# Minibinder variants against a DUF1330 domain-containing protein

The binder covered a surface where helices met β-strands on a DUF1330 domain-containing protein from Pseudomonadota. Aromatic and aliphatic side chains formed a hydrophobic patch there, bordered by polar and charged groups.

Target sequence: MPAYMIFIREEPVKNTEKMEDYSAANQANAEGYATRFGIKPLSVYQFTETLEGKEADGVVLLEFPTIEDARGWYESPEYQAAMADRKMAADYRTILFEGL

Starting minibinder, 80 residues: SGDTPEERRRKAKLALELANEKLAEYIKNGSPEDAAIARRVKQGLMFLGSLDSIVAFLQNMDSSPVVEDAKEIAEEVANQ

Co-folded model of the target and the binder:
């Protein structure tokens, strides 16, 4: 069963340089992420409209072949290193869930 | 096209390097509107590691001078 990970950026970026560092690290690692974990970006900060509840500044949606692949990616040394910059850059809710 | 896997990886890296350089110019020297668009494009590219995904992403963005410059660079690299 496929797995999905959504990153909901809750407020505007508070440190643009750290967001750029995070983006650069992921870009440098993107081929490896795809090869090792089957990551497939479905939406990366495309148009977003909050219809109910807490306002969202933007959304990233990633697809993986399995939940184990998604966890493996999230816990990988490469992503964990990049994530340190992401956390300095903005506040997120990150949710892993299974698809049909 | 007829590229080997190694050639496609090289082209993907080159396309990202050249596009990011152009986007950085817009961030530093462009209008506030163009700089904001350039930041959005850079963020959108962050998980794209294949030439095909990079080109497809840029082709599907709303048109602007920033997006067209990045798109032309990526398409030019793809056609080498």
């Amino acid at each position: 069963m496929p797995a999905y990970m959504i990153f909901i950026r809750e407020e505007p970026v508070k440190n643009t340089e750290k967001m750029e560092d995070y983006s650069a690290a992921n870009q440098a690692n993107a081929e490896g992420y795809a090869t090792r974990f089957g990551i497939k970006p479905l939406s990366v900060y495309q148009f977003t409209e909050t219809l109910e509840g807490k306002e969202a500044d933007g959304v990233v949606l990633l697809e993986f072949p399995t939940i184990e692949d998604a966890r493996g990616w999230y816990e990988s040394p490469e992503y964990q290193a990049a994530m340190a910059d992401r956390k300095m850059a903005a506040d997120y809710r990150t949710i892993l869930f299974e698809g049909l | 096209s007829g590229d080997t896997p190694e050639e496609r990886r090289r082209k993907a890296k080159l396309a990202l390097e050249l596009a990011n350089e152009k986007l950085a110019e817009y961030i530093k020297n462009g209008s506030p509107e163009d700089a904001a668009i350039a930041r959005r494009v850079k963020q959108g590219l962050m998980f794209l590691g294949s030439l095909d995904s990079i080109v497809a992403f840029l082709q599907n963005m709303d048109s602007s001078p920033v997006v067209e410059d990045a798109k032309e660079i990526a398409e030019e690299v793809a056609n080498q």

All structures and binding effects described here were predicted by computation, and none was measured. Each variant was compared with the parent sequence, meaning the best design up to that point.

In the starting model, Arg9, Leu16 and Asn20 of the binder's first helix met target Gln27 and Glu31. Its second helix supplied the other main contacts, through Gln43, Leu45, Met46 and Phe47.

## Along the second helix

The first variant carried Arg39→Gly, at a binder arginine that only grazed target Glu20. The edit was predicted to weaken binding, and the complex could not be modelled reliably. With so little contact to lose, the cost may have come from placing flexible glycine within a helix.

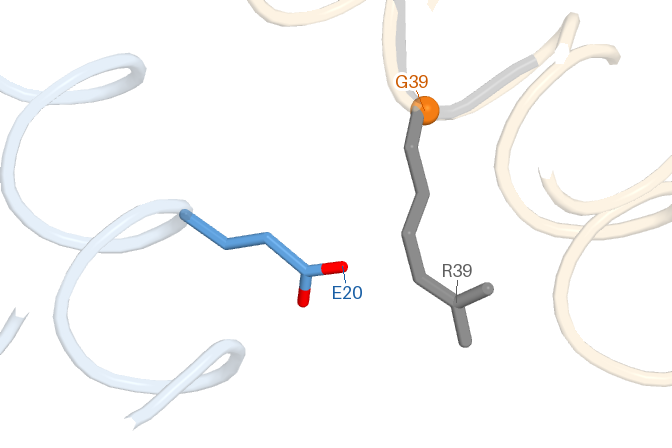
Arg39→Gly is overlaid on the parent pose near target Glu20, with the old side chain in gray, the new residue in orange and the target in blue. Here and below, any dashes link polar atoms that lie close in one sampled model; the description keeps to bonds found in a majority of the models.

Met46→Lys put a charge where the binder's methionine had rested against target Tyr22, Ser23, Asn26 and Tyr45, its backbone hydrogen-bonded to that of Gln27. This variant ranked far lower. No dependable pose emerged, possibly because a long, charged side chain was hard to accommodate so close to the target.

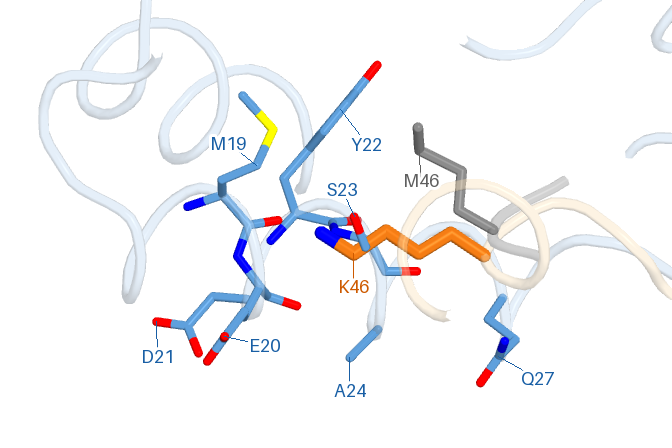
Met46→Lys is overlaid on the parent pose beside target Tyr22, Ser23 and Gln27.

Phe47→Val replaced the binder ring that lay among target Asn26, Tyr33, Pro41, Val60, Leu62 and Trp73. It was computed to be highly unfavorable, and the binder's placement became uncertain. Valine was probably too short to reach across this largely hydrophobic pocket.

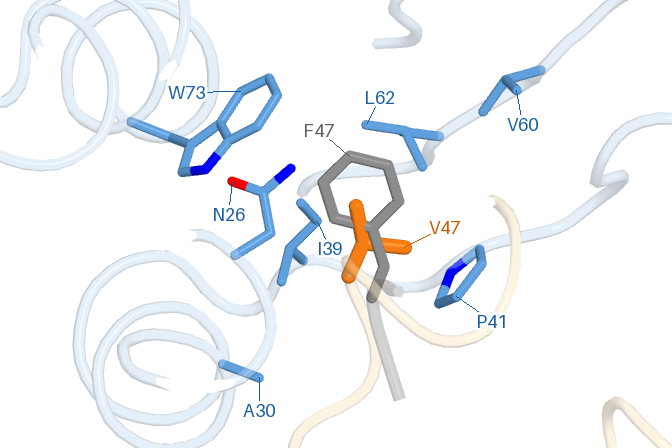
Phe47→Val is shown with target Asn26, Pro41, Val60, Leu62 and Trp73.

Met46→Leu offered target Tyr22, Ser23, Asn26 and Tyr45 a branched hydrophobic neighbor in place of methionine. The variant was expected to be a much weaker binder. It had no reliable pose, which suggested that hydrophobicity was not enough and that the site left little room for branching.

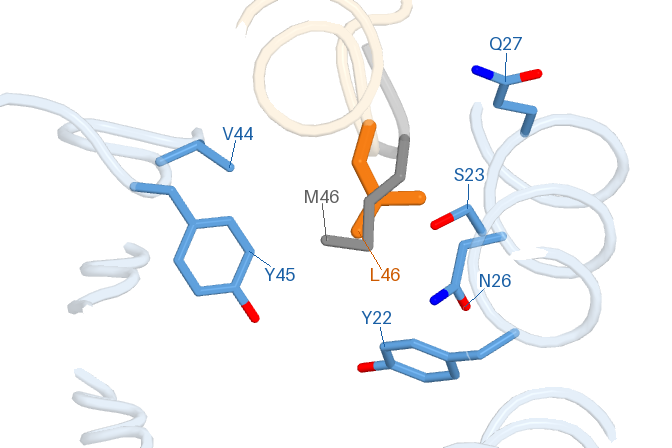
Met46→Leu is shown with target Tyr22, Ser23, Asn26 and Tyr45.

Phe47→Tyr added a hydroxyl to the ring that contacted target Pro41, Val60, Leu62 and Trp73. It ranked lower and yielded no well-defined complex. Burying a polar group without a good hydrogen-bond partner was a plausible cause.

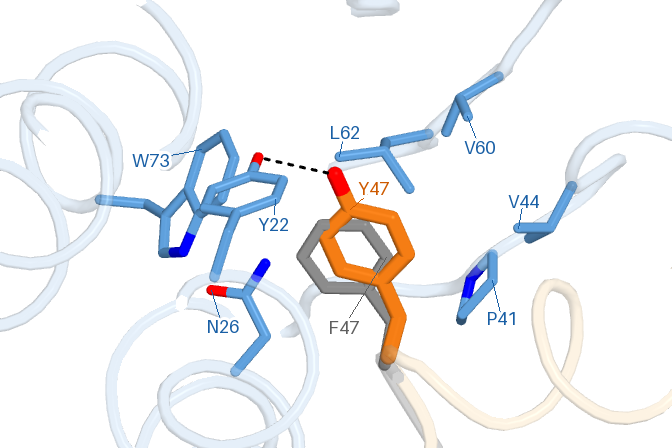
Phe47→Tyr appears among target Tyr22, Pro41, Val60, Leu62 and Trp73.

## The polar border

On the binder's first helix, Asn20→Phe replaced an amide that hydrogen-bonded to target Gln27. The edit was computed to be unfavorable, with no trustworthy docking arrangement. A phenyl ring could not supply that hydrogen bond and probably suited the polar neighbor poorly.

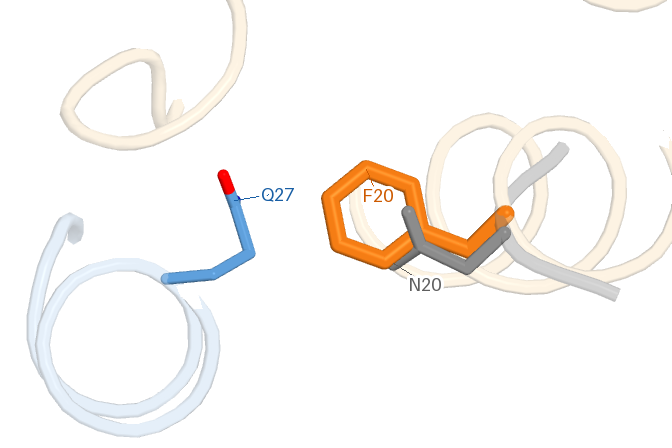
Asn20→Phe is shown beside target Gln27.

Arg39→Glu reversed the charge of the binder residue that brushed target Glu20. Predicted binding was essentially unchanged, so arginine stayed. The glutamate made no persistent target contact. Together with the glycine result, this suggested that supporting the helix mattered more here than charge.

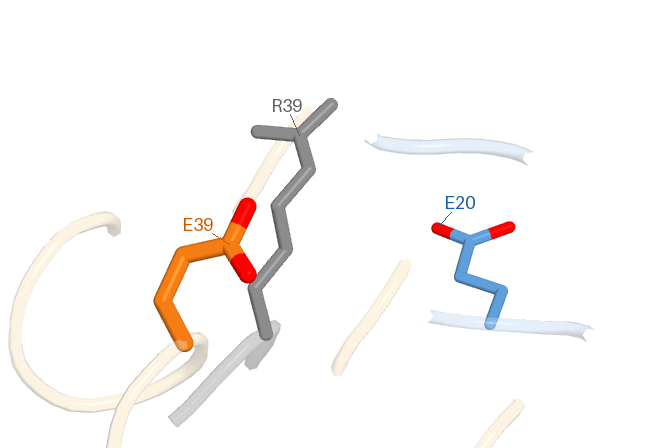
Arg39→Glu is shown near target Glu20.

Gln43→Tyr exchanged a binder glutamine that hydrogen-bonded to target Arg9 and leaned on Tyr45. The variant ranked about level with the parent sequence and was not kept. Tyrosine retained the Tyr45 contact without the hydrogen bond, which therefore appeared dispensable. Nearby, binder Phe47 gained contact with target Ile39, and binder Met46 lost contact with target Tyr22.

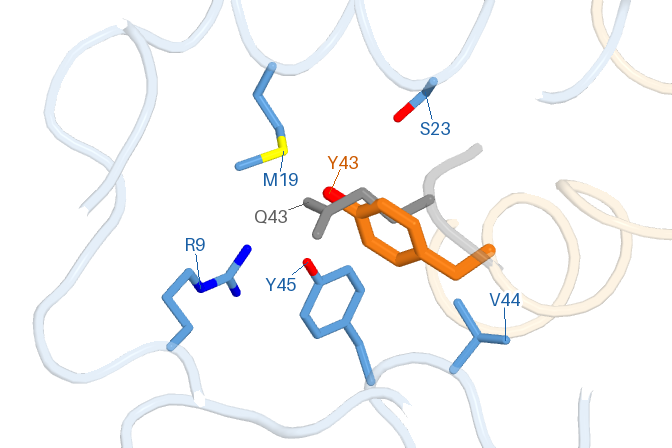
Gln43→Tyr appears with target Arg9, Met19 and Tyr45.

Gln43→Glu turned the amide that met target Arg9 and Tyr45 into a carboxylate. This edit was computed to be about neutral, and the starting design remained the parent sequence. Glutamate formed a salt bridge with target Arg9 and lay against Met19 and Tyr45. The cost of stripping water from the charge may have offset that pairing.

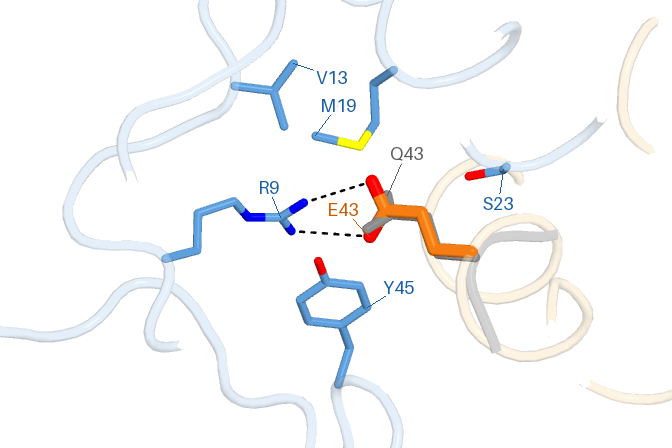
Gln43→Glu is shown with target Arg9, Met19 and Tyr45.

## The second helix opposite target residues 20 to 27

Met46→Gly removed the binder side chain that touched target Tyr22, Ser23, Asn26 and Tyr45. The edit was predicted to strengthen binding greatly, and this variant became the parent sequence. Gly46 kept only the backbone hydrogen bond to target Gln27, but other contacts shifted. Binder Arg40 now reached target Tyr45 and hydrogen-bonded to the backbone of Asp57. Binder Phe47 gained target Tyr22 while losing Asn26, Tyr33 and Leu62. Methionine, for all its contacts, may have acted as a wedge that kept the helix from settling against the target.

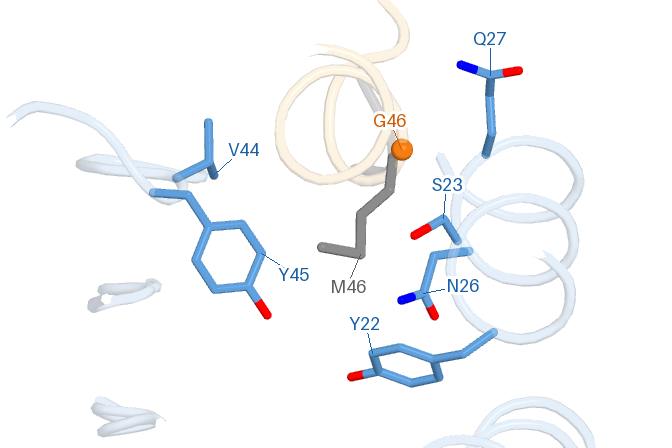
Met46→Gly is shown with target Tyr22, Ser23, Asn26, Gln27 and Tyr45.

With Gly46 in place, Lys42→Gln neutralized a binder lysine in marginal contact with target Ser23. The variant ranked lower. Glutamine only skimmed target Glu20 and Ser23, so direct contacts did not explain the result, although a longer-range attraction to Glu20 may have been lost.

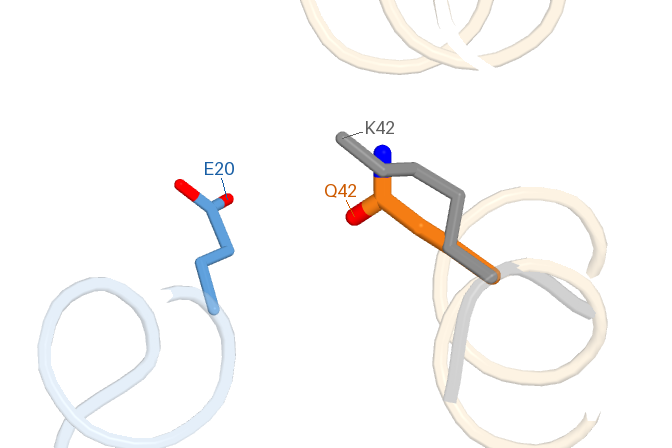
Lys42→Gln is shown near target Glu20.

Gly46→Gln restored a side chain where the binder had made only its backbone bond to target Gln27. It was computed to be strongly unfavorable. Glutamine kept that bond, touched target Ser23 and hydrogen-bonded to Asn26, and binder Phe47 regained target Asn26, Tyr33 and Leu62. Binder Arg40, however, lost its hydrogen bonds to the backbone of target Tyr45 and Asp57, along with its proximity to the like-charged target Arg9. This reversal supported the idea that a side chain at position 46 changed how the helix was seated.

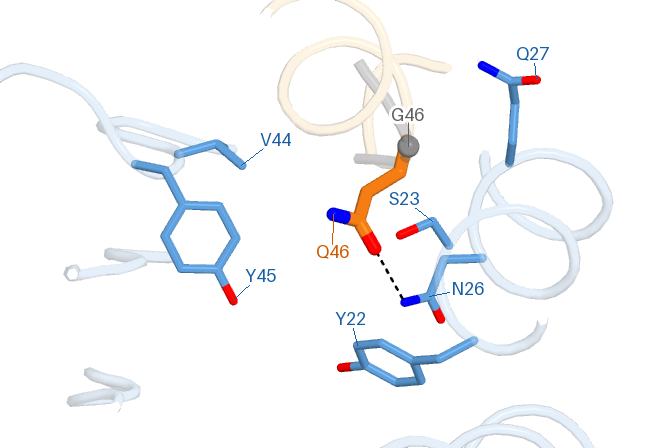
Gly46→Gln appears beside target Ser23, Asn26, Gln27 and Tyr45.

## Side chains facing the target's strands

Gln43→Asn shortened the binder amide that, in this parent sequence, hydrogen-bonded to target Arg9 and contacted Met19 and Tyr45. The edit was predicted to weaken binding sharply, and no credible pose was found. Asparagine, one methylene shorter, probably could not span the gap and was also less suited to a helix.

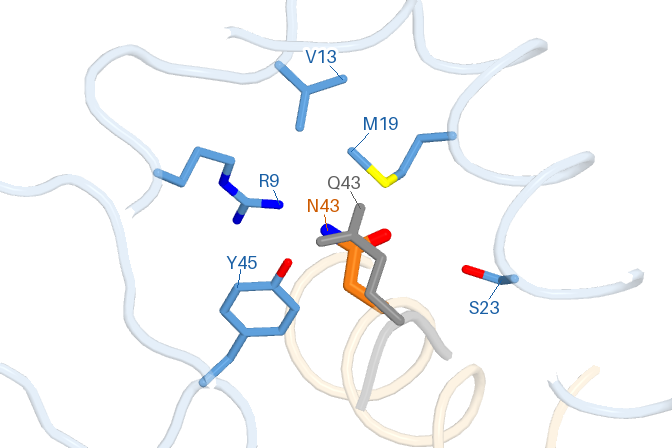
Gln43→Asn is shown with target Arg9, Met19 and Tyr45.

Phe47→Trp enlarged the binder ring that now sat against target Tyr22, Pro41, Val44 and Val60. Expected to be a stronger binder, this variant became the parent sequence. Tryptophan kept those contacts and added target Asn26, Leu62 and Trp73. The larger indole apparently filled parts of the pocket that phenylalanine did not reach in the Gly46 design.

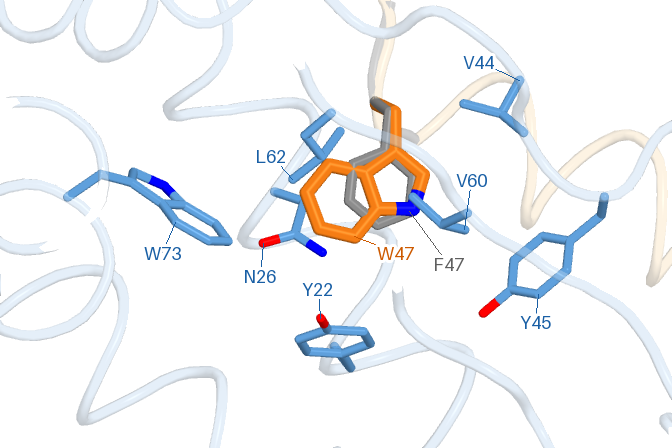
Phe47→Trp appears among target Tyr22, Asn26, Val44, Val60, Leu62 and Trp73.

Gln43→Glu was then made alongside Gly46 and Trp47, replacing the glutamine that engaged target Arg9, Met19 and Tyr45. The ranking hardly moved, and glutamine was retained. Glutamate preserved the packing and again formed a salt bridge with target Arg9, which seemed worth no more than the neutral hydrogen bond.

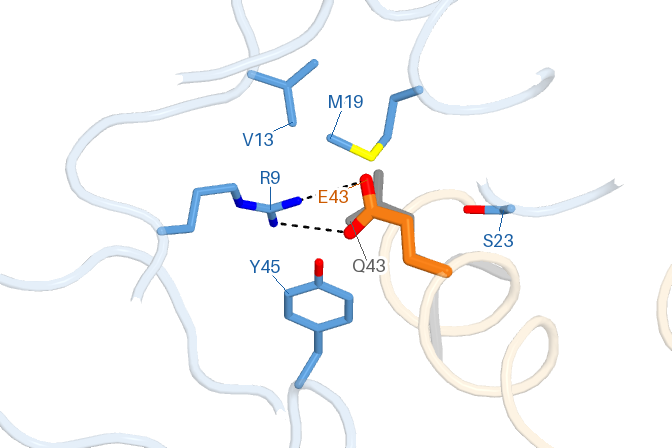
Gln43→Glu is shown with target Arg9, Val13, Met19 and Tyr45.

Gln43→Val put a short, β-branched side chain where glutamine had reached target Arg9, Met19 and Tyr45. This variant ranked far lower and could not be placed with confidence. Like asparagine, valine probably lacked the necessary reach and favored the helix less.

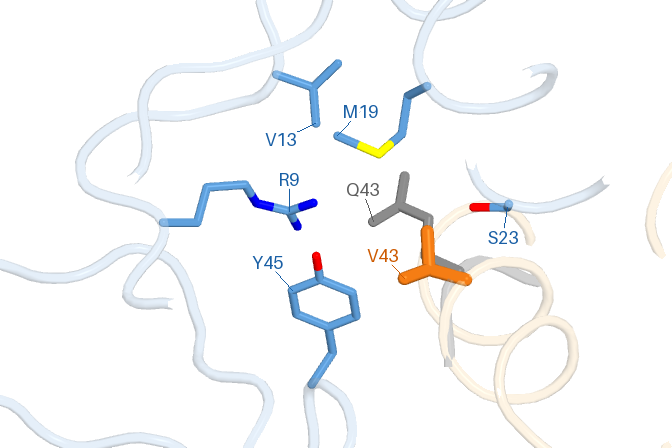
Gln43→Val is overlaid on the parent pose near target Arg9, Met19 and Tyr45.

## The interface as a whole

The best design carried Met46→Gly/Phe47→Trp. It ranked far higher than the starting design, and its interface was predicted with confidence.

Final sequence: SGDTPEERRRKAKLALELANEKLAEYIKNGSPEDAAIARRVKQGLGWLGSLDSIVAFLQNMDSSPVVEDAKEIAEEVANQ

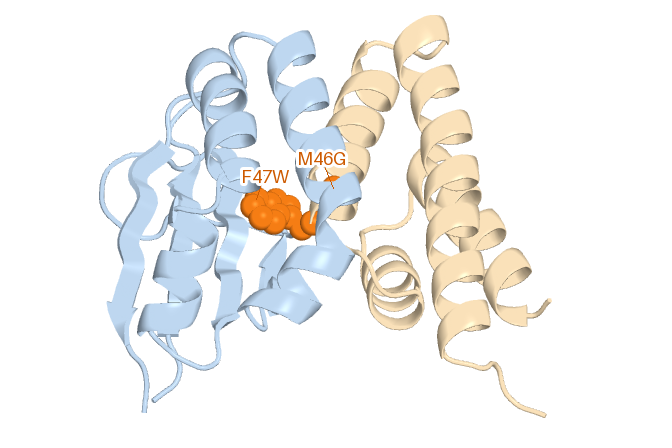
The final complex is shown with the target in pale blue, the binder in pale orange and Met46→Gly/Phe47→Trp as orange spheres.

The predictions favored an interface centered on the end of the binder's second helix. Position 47 did best with a large aromatic group, tryptophan, in the pocket around target Pro41, Val60, Leu62 and Trp73. Position 46 did best with glycine, which kept the backbone bond to target Gln27 and apparently let binder Arg40 reach the target's strands. Position 43 accepted glutamine, glutamate or, in the starting background, tyrosine, all long enough to meet target Tyr45.

Around this core, the models favored keeping binder Asn20 over phenylalanine and Lys42 over glutamine, with a helix-friendly residue of either charge at position 39. Binder Arg9 paired with target Glu31, and binder Leu16, Leu48 and Phe57 added packing, although none of these was varied. The predictions argued against bulk at position 46, valine or tyrosine at 47, short side chains at 43 and glycine at 39.